# A nanobody against sigma 54 modulation protein/ribosomal protein S30EA

Target, from *Tolumonas*: MLIEITSKIIDVTPSIREYVVSKFEKLERMQVPMISPHVYVGKEGERYVIEAKIQIPFGKLFAEAEHEDLHAAINALEQKLERQIIRHIHRPDARRHRDVQRQNSMTAMF

Starting nanobody, numbered sequentially along the chain: QVQLVESGGGLVQAGGSLRLSCAASGFTVGSARMAWYRQAPGKEREWVAAISHGSGTTRYADSVKGRFTISRDNAKNTVYLQMNSLKPEDTAVYYCNVRFWDSSDRIEHYWGQGTQVTVSA

This is the structural model for those sequences.
Amino acid sequence: MLIEITSKIIDVTPSIREYVVSKFEKLERMQVPMISPHVYVGKEGERYVIEAKIQIPFGKLFAEAEHEDLHAAINALEQKLERQIIRHIHRPDARRHRDVQRQNSMTAMF
Amino acid sequence: QVQLVESGGGLVQAGGSLRLSCAASGFTVGSARMAWYRQAPGKEREWVAAISHGSGTTRYADSVKGRFTISRDNAKNTVYLQMNSLKPEDTAVYYCNVRFWDSSDRIEHYWGQGTQVTVSA
């Protein structure tokens, strides 16, 4: 899985990249294709702030998380994205018809 | 055009209070992470406070925690920084900041012109 990771405050080491990729691969197993995933890492005071924007076939996912520890911030981000995927799958229109080309997905997508 | 305009700075005695305003245009403040930074003469710009998009969760630098409050008014498209119990070390130019994902799905940062806050002993 190709993930773009950007930061102005840390070097994105191979170890950090591998950790992000492993978390996103867990999300991919939920059967929602992810297109052009992008992760931003910033810092506010002593806390890392991490954000993700992910295109999916029926819209976009966006989440943010923060923590003093970067790995914990990545974990929290993954958990938030997972909850959004679950909500998206369980929308009444999406579950009933499974025809999401007609859903603009304005609110549920972001 | 994204634009941020700070106001409300001035001269105040130690122990006093000020409220800064950041009027935003070109985007909705509730849809973006908004922050305040400050820069004292000869020092690097430092983060002061932030408010997240949507839920409005707030964060503060340790040096201002308990004294400063960030808030927003979506109807006025404005972000505020209430500064209480001001100290001389709070003297700085205060800047409003937004970062958001642009049309190319890249993070962009925008800054206002700043407003001077001077706290006399």
């Amino acid at each position: 899985m190709l993930i773009e990771i950007t930061s102005k405050i840390i070097d994105v080491t191979p170890s950090i990249r591998e950790y992000v990729v492993s978390k996103f691969e867990k999300l991919e197993r939920m059967q929602v294709p992810m297109i052009s995933p992008h992760v931003y890492v910033g810092k506010e005071g002593e806390r890392y702030v991490i954000e993700a924007k992910i295109q999916i076939p029926f819209g976009k996912l966006f989440a943010e998380a923060e923590h003093e520890d970067l790995h914990a911030a990545i974990n929290a981000l993954e958990q938030k994205l997972e909850r959004q995927i679950i909500r998206h799958i369980h929308r009444p229109d999406a579950r009933r018809h499974r025809d999401v080309q007609r859903q603009n997905s304005m609110t549920a997508m972001f | 055009q994204v634009q941020l305009v700070e106001s409300g700075g001035g001269l105040v005695q130690a122990g006093g209070s000020l409220r800064l305003s950041c009027a935003a245009s070109g985007f909705t403040v509730g849809s973006a992470r908004m922050a305040w930074y400050r820069q004292a003469p000869g020092k690097e710009r430092e983060w002061v406070a932030a408010i997240s998009h949507g839920s409005g969760t707030t964060r503060y630098a340790d040096s201002v925690k308990g004294r400063f409050t960030i808030s927003r008014d979506n109807a006025k498209n404005t972000v505020y920084l209430q500064m209480n119990s001001l100290k001389p070390e709070d003297t700085a130019v205060y800047y409003c900041n937004v970062r958001f994902w642009d049309s190319s799905d890249r993070i962009e940062h925008y800054w206002g012109q700043g407003t001077q806050v001077t706290v006399s002993a």

All structures and binding outcomes here are computer predictions, with nothing measured at the bench.

## CDR1 and CDR3

Step 1 is Arg33→Gly in the binder's CDR1. The starting design, our reference for now, has no reliable placement on the target, so Arg33 has no assignable contacts. The variant is a poorer predicted binder. Its placement is also uncertain, leaving no contacts to explain why.

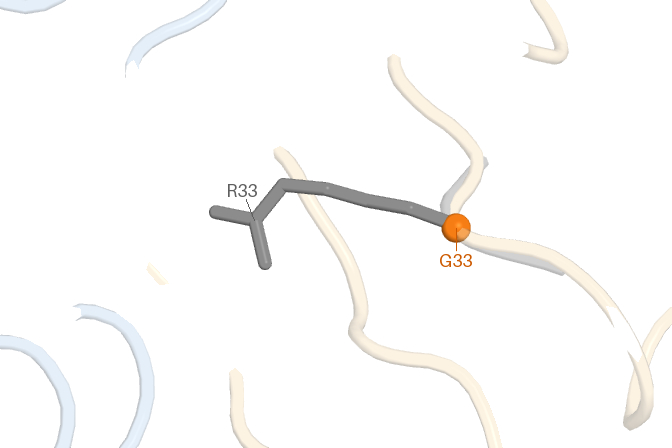
Arg33→Gly, with the old binder laid onto the new pose and no target residue near enough to draw; close-ups show old side chains gray, new ones orange and target residues blue. These views use one predicted model apiece and draw its polar contacts as dashes; a bond that most other predictions lack is treated as absent in the text.

Step 2 makes Ile107→Val in CDR3, again with no dependable contacts beforehand. The predicted effect is positive, and this becomes the reference. A defined pose emerges, with Val107 against target Tyr40. The shorter side chain may fit that ring more comfortably.

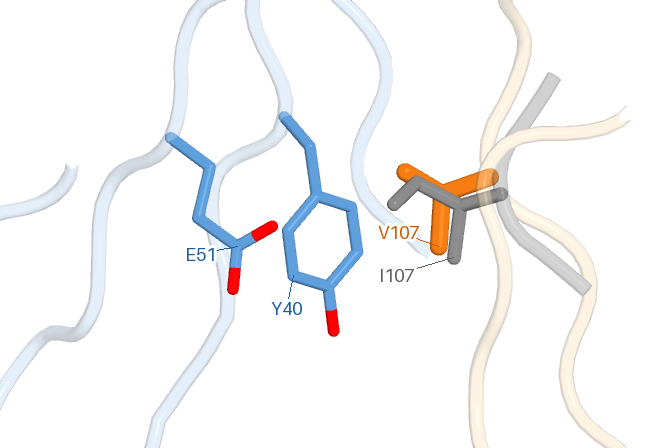
Ile107→Val with target Tyr40 and Glu51.

Step 3 tries Arg106→Phe, where the CDR3 arginine only grazes target Glu4 and His38. The change is predicted to be strongly deleterious. The pose becomes uncertain; an aromatic ring may suit these polar neighbors badly.

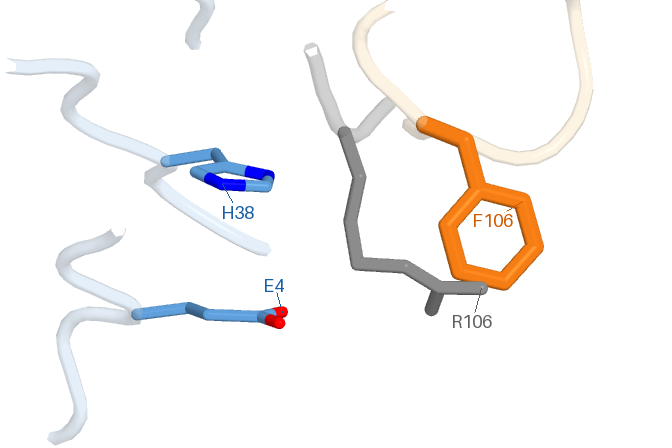
Arg106→Phe with target Glu4 and His38.

Step 4 is Trp101→Leu. This CDR3 tryptophan lies against target His38, Val39, Tyr40, Glu51, Ala52, Lys53 and Phe62, and hydrogen-bonds to Glu51. The variant is a far poorer predicted binder, with no reliable pose. Leucine lacks both the broad ring and its hydrogen-bond donor, which probably anchor the loop on the target's strands.

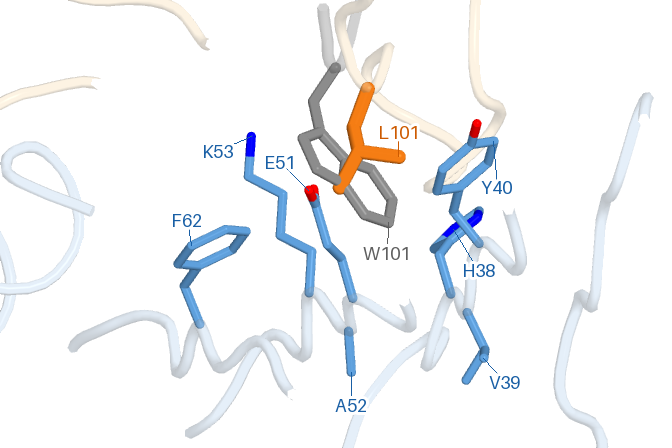
Trp101→Leu laid onto the earlier pose, with target His38, Val39, Tyr40, Glu51, Ala52, Lys53 and Phe62.

Step 5, Arg106→Gly, removes the side chain that brushes target Glu4 and His38. The predicted effect is strongly negative, and the model cannot settle on a pose. Such light contacts hardly explain why both glycine and phenylalanine fare badly. A polar side chain here may help hold the loop's shape.

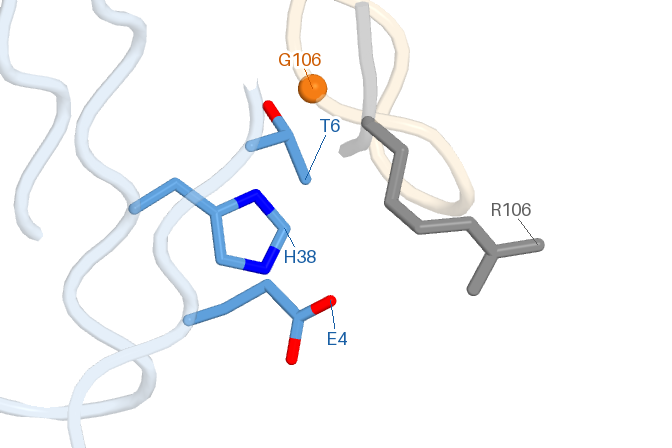
Arg106→Gly with target Glu4, Thr6 and His38.

Step 6 introduces Arg99→Gln in CDR3. The arginine rests on target Tyr40 and forms salt bridges with Glu44 and Glu51. This is predicted to be highly deleterious, and no dependable pose remains. Glutamine is shorter and uncharged, so it presumably cannot satisfy this acidic patch.

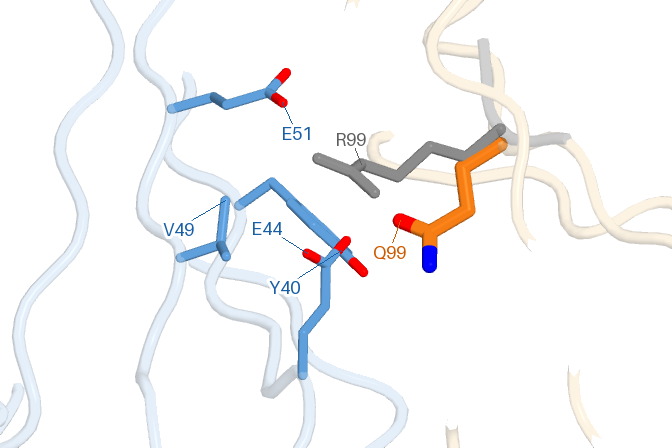
Arg99→Gln laid onto the earlier pose, with target Tyr40, Glu44, Val49 and Glu51.

## CDR2 and CDR3 along the target's strands

Step 7 is His53→Arg in CDR2, where histidine makes only glancing contact with target Glu64. The result is a better predicted binder and the new reference. Arg53 lies against target Phe62, plausibly because its long chain and flat, charged tip suit an aromatic ring among acidic residues.

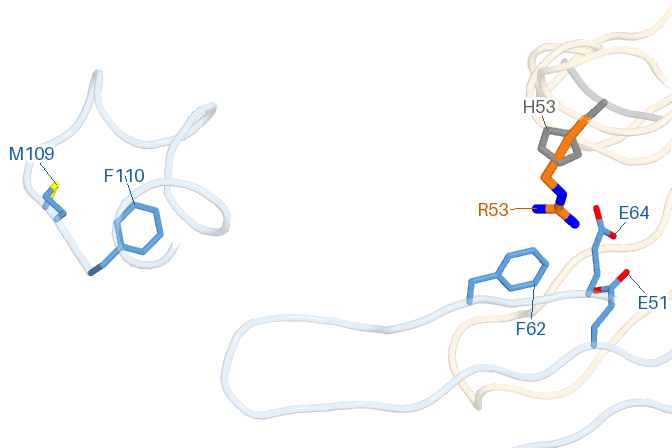
His53→Arg with target Glu51, Phe62, Glu64, Met109 and Phe110.

Step 8 makes Ser52→Arg, replacing a CDR2 serine with no consistent target contact. The change is predicted to be neutral and is not kept. Arg52 forms salt bridges with target Glu64 and Glu66. Elsewhere, binder Arg33 pairs with target Glu64, binder Asp105 pairs with target Lys60, and binder His109 meets target Tyr40. Extra contacts alone do not guarantee a predicted gain.

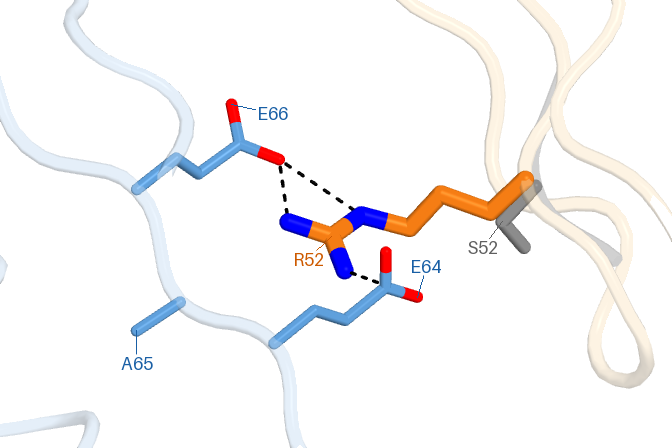
Ser52→Arg with target Glu64, Ala65 and Glu66.

Step 9, Val107→Trp, replaces the CDR3 valine resting on target Tyr40. The variant is a much poorer predicted binder and has no trustworthy pose. Since valine also outperforms isoleucine, space here is probably tight.

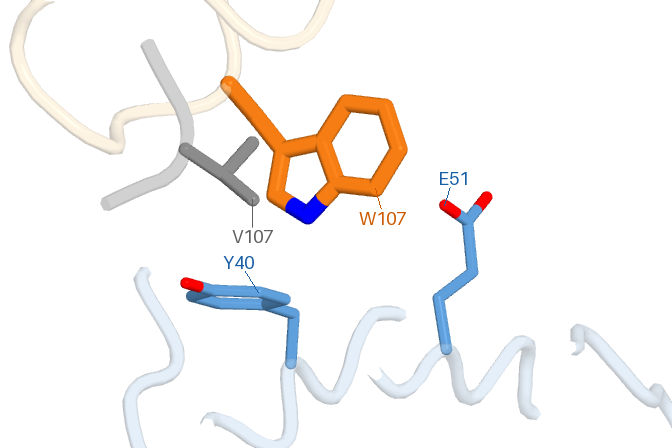
Val107→Trp with target Tyr40 and Glu51.

Step 10 is Arg59→Ser in CDR2. The arginine packs against target Arg47 and Glu66, forming a salt bridge with the glutamate while sitting near the like charge of Arg47. The predicted effect is negative. Ser59 manages a hydrogen bond to Glu66; binder Arg33 gains target Val49 and Glu64, while binder Trp101 loses target Ala52. The original salt bridge and packing seem to outweigh any repulsion.

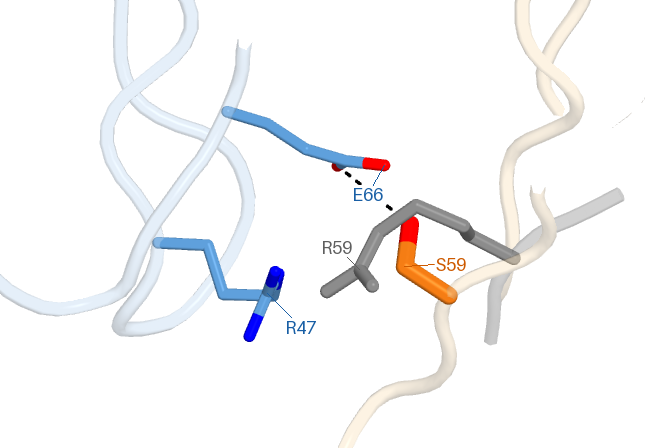
Arg59→Ser with target Arg47 and Glu66.

Step 11 tries His109→Glu in CDR3, where histidine hydrogen-bonds to target Tyr40. It is predicted to be beneficial and joins the reference. Glu109 forms a salt bridge with Lys8 in a target loop, the likely source of the gain. Other contacts rearrange: binder Arg33 and Asp105 pair with target Glu64 and Lys60 respectively, while binder Arg99 loses its bridge to target Glu44, and binder Trp101 and Asp105 lose packing on target Val39 and His38.

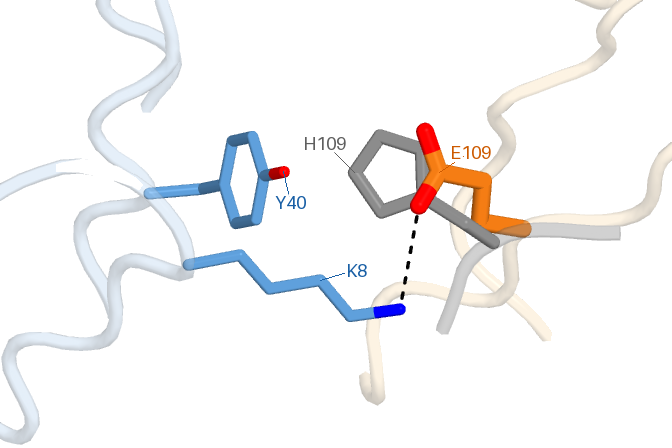
His109→Glu with target Lys8 and Tyr40.

Step 12 revisits Ser52→Arg, with the binder's serine now just brushing target Glu64. This time the predicted effect is positive, and the change is carried forward. Arg52 packs against Glu64 and forms a salt bridge with it, while binder Arg33 and Arg53 lose their bridges to target Glu64 and Glu51 respectively. Only Glu109 distinguishes this background from that of step 8, so a change's value appears to depend on context, though the contacts do not show how.

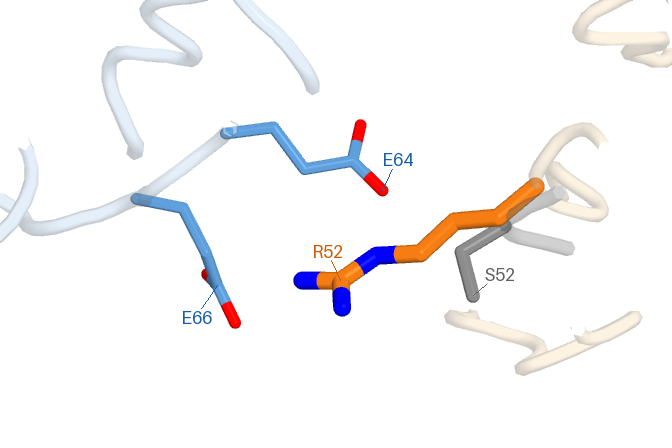
Ser52→Arg with target Glu64 and Glu66.

Step 13 is Ala50→Leu, at a CDR2 alanine in slight contact with target Glu44. The variant is a poorer predicted binder. Leu50 presses against Glu44, which loses its salt bridge to binder Arg59 and gains one to binder Arg99. A larger nonpolar group probably crowds a carboxylate that prefers polar company.

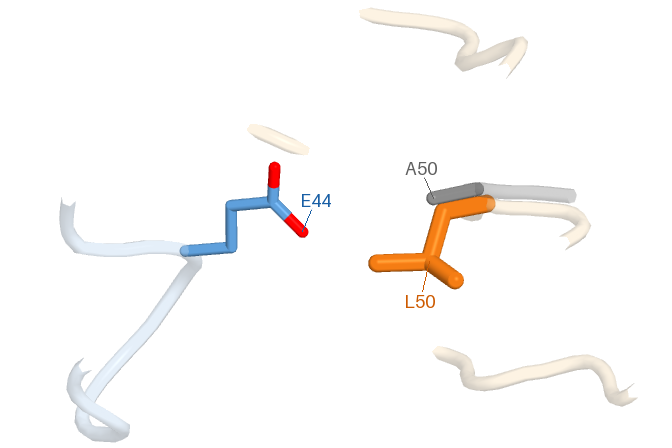
Ala50→Leu with target Glu44.

## CDR3 and CDR1 beside charged target residues

Step 14 makes Asp105→Pro in CDR3. The aspartate hydrogen-bonds through its backbone to target His38, packs on Lys53, and forms salt bridges with Lys53 and Lys60. Predicted binding is essentially unchanged, so the reference keeps Asp105. Proline retains the backbone bond and the packing, suggesting that these matter more than the salt bridges.

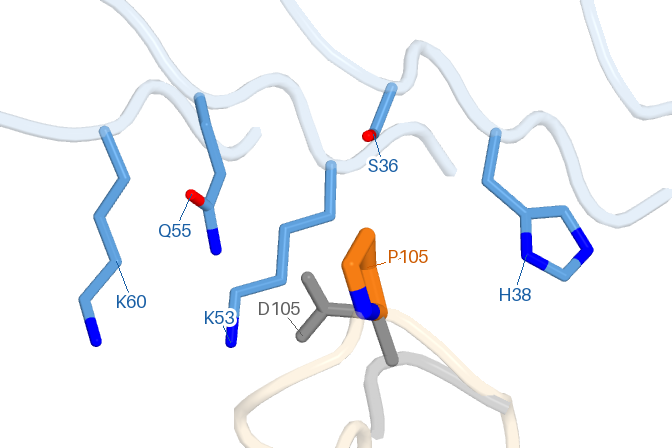
Asp105→Pro with target Ser36, His38, Lys53, Gln55 and Lys60.

Step 15, Arg99→Pro, replaces the CDR3 arginine that lies on target Tyr40 and pairs with Glu51. The predicted effect is sharply negative. The pose shifts, and Pro99 only skims target Tyr40 and Glu44. Binder Arg33 picks up target Val49 and Glu64, while binder Arg59 loses target Glu44. As with glutamine, lost reach and charge are the likely cause, and proline may also distort the backbone.

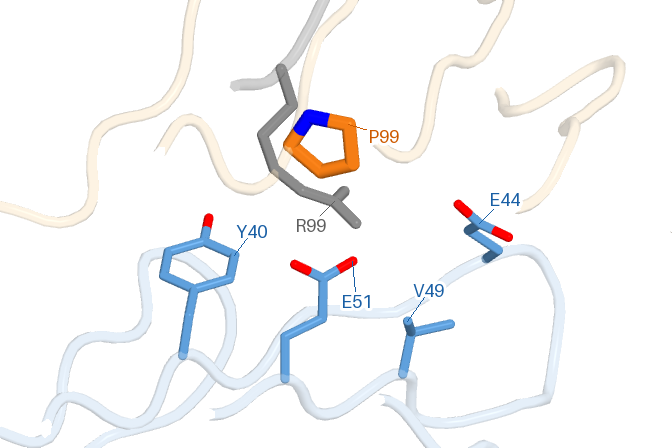
Arg99→Pro with target Tyr40, Glu44, Val49 and Glu51.

Step 16 combines Gly30→Ile in CDR1 with Ser104→Arg and Arg106→Gln in CDR3. Neither Gly30 nor Ser104 consistently touches the target, and Arg106 grazes target Glu4. Together they give a better predicted binder, which becomes the reference. Gln106 hydrogen-bonds to Glu4, while Ile30 and Arg104 make no lasting contact. That bond fits the idea that position 106 prefers a polar side chain, but no single change can be given the credit.

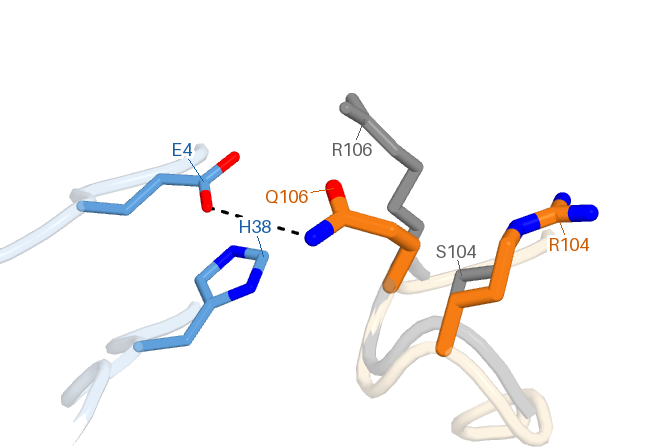
Arg106→Gln and Ser104→Arg with target Glu4 and His38.

Step 17 is Arg33→Leu in CDR1, where the arginine now forms a salt bridge with target Glu44. The change is predicted to be deleterious. Leu33 makes only faint contact with target Glu44 and Glu51, and binder Arg52 no longer sits near the like charge of target Lys80. With glycine also unfavorable, position 33 seems to need a positive charge for this acidic surface.

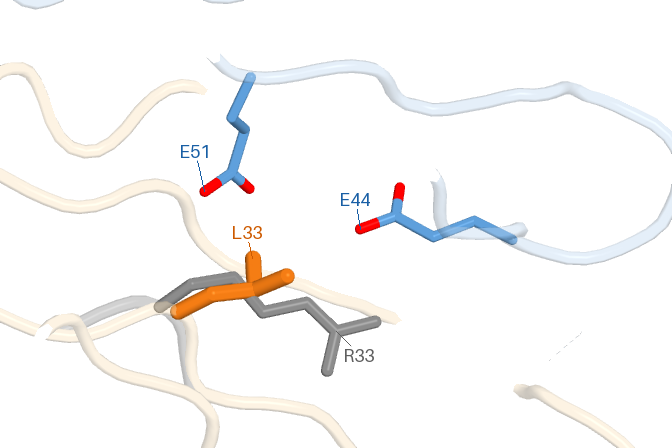
Arg33→Leu with target Glu44 and Glu51.

## The whole interface

The best design is the reference from step 16, a far better predicted binder than the start, with a confidently modelled interface. It carries Gly30→Ile, Ser52→Arg, His53→Arg, Ser104→Arg, Arg106→Gln, Ile107→Val and His109→Glu.

Its sequence: QVQLVESGGGLVQAGGSLRLSCAASGFTVISARMAWYRQAPGKEREWVAAIRRGSGTTRYADSVKGRFTISRDNAKNTVYLQMNSLKPEDTAVYYCNVRFWDSRDQVEEYWGQGTQVTVSA

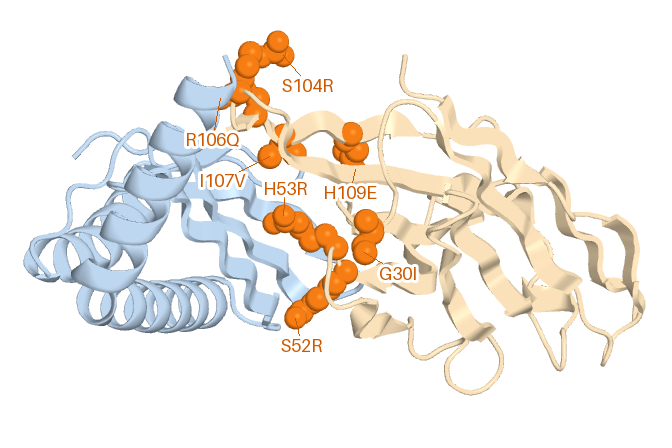
The final complex, with the target pale blue, the binder pale orange and side chains that differ from the start as orange spheres.

The predictions favor a CDR3 anchored on the target's strands. Binder Trp101 supplies a broad ring spanning target His38, Tyr40, Lys53 and Phe62, plus a hydrogen bond to Glu51. Binder Arg99 pairs with target Glu51, and a compact Val107 fits against target Tyr40.

Around this core, they favor arginines at binder positions 33, 52 and 59, facing target Glu44, Glu64 and Glu66, and another at 53, against target Phe62. An acid at binder position 109 suits target Lys8, and a polar side chain at 106 suits target Glu4. Binder position 105 can do without its charge when its backbone bond and packing remain.

The predictions argue against extra bulk at binder positions 50 and 107, glycine or phenylalanine at 106, trading Trp101 for leucine, and removing the positive charge at 33, 59 or especially 99.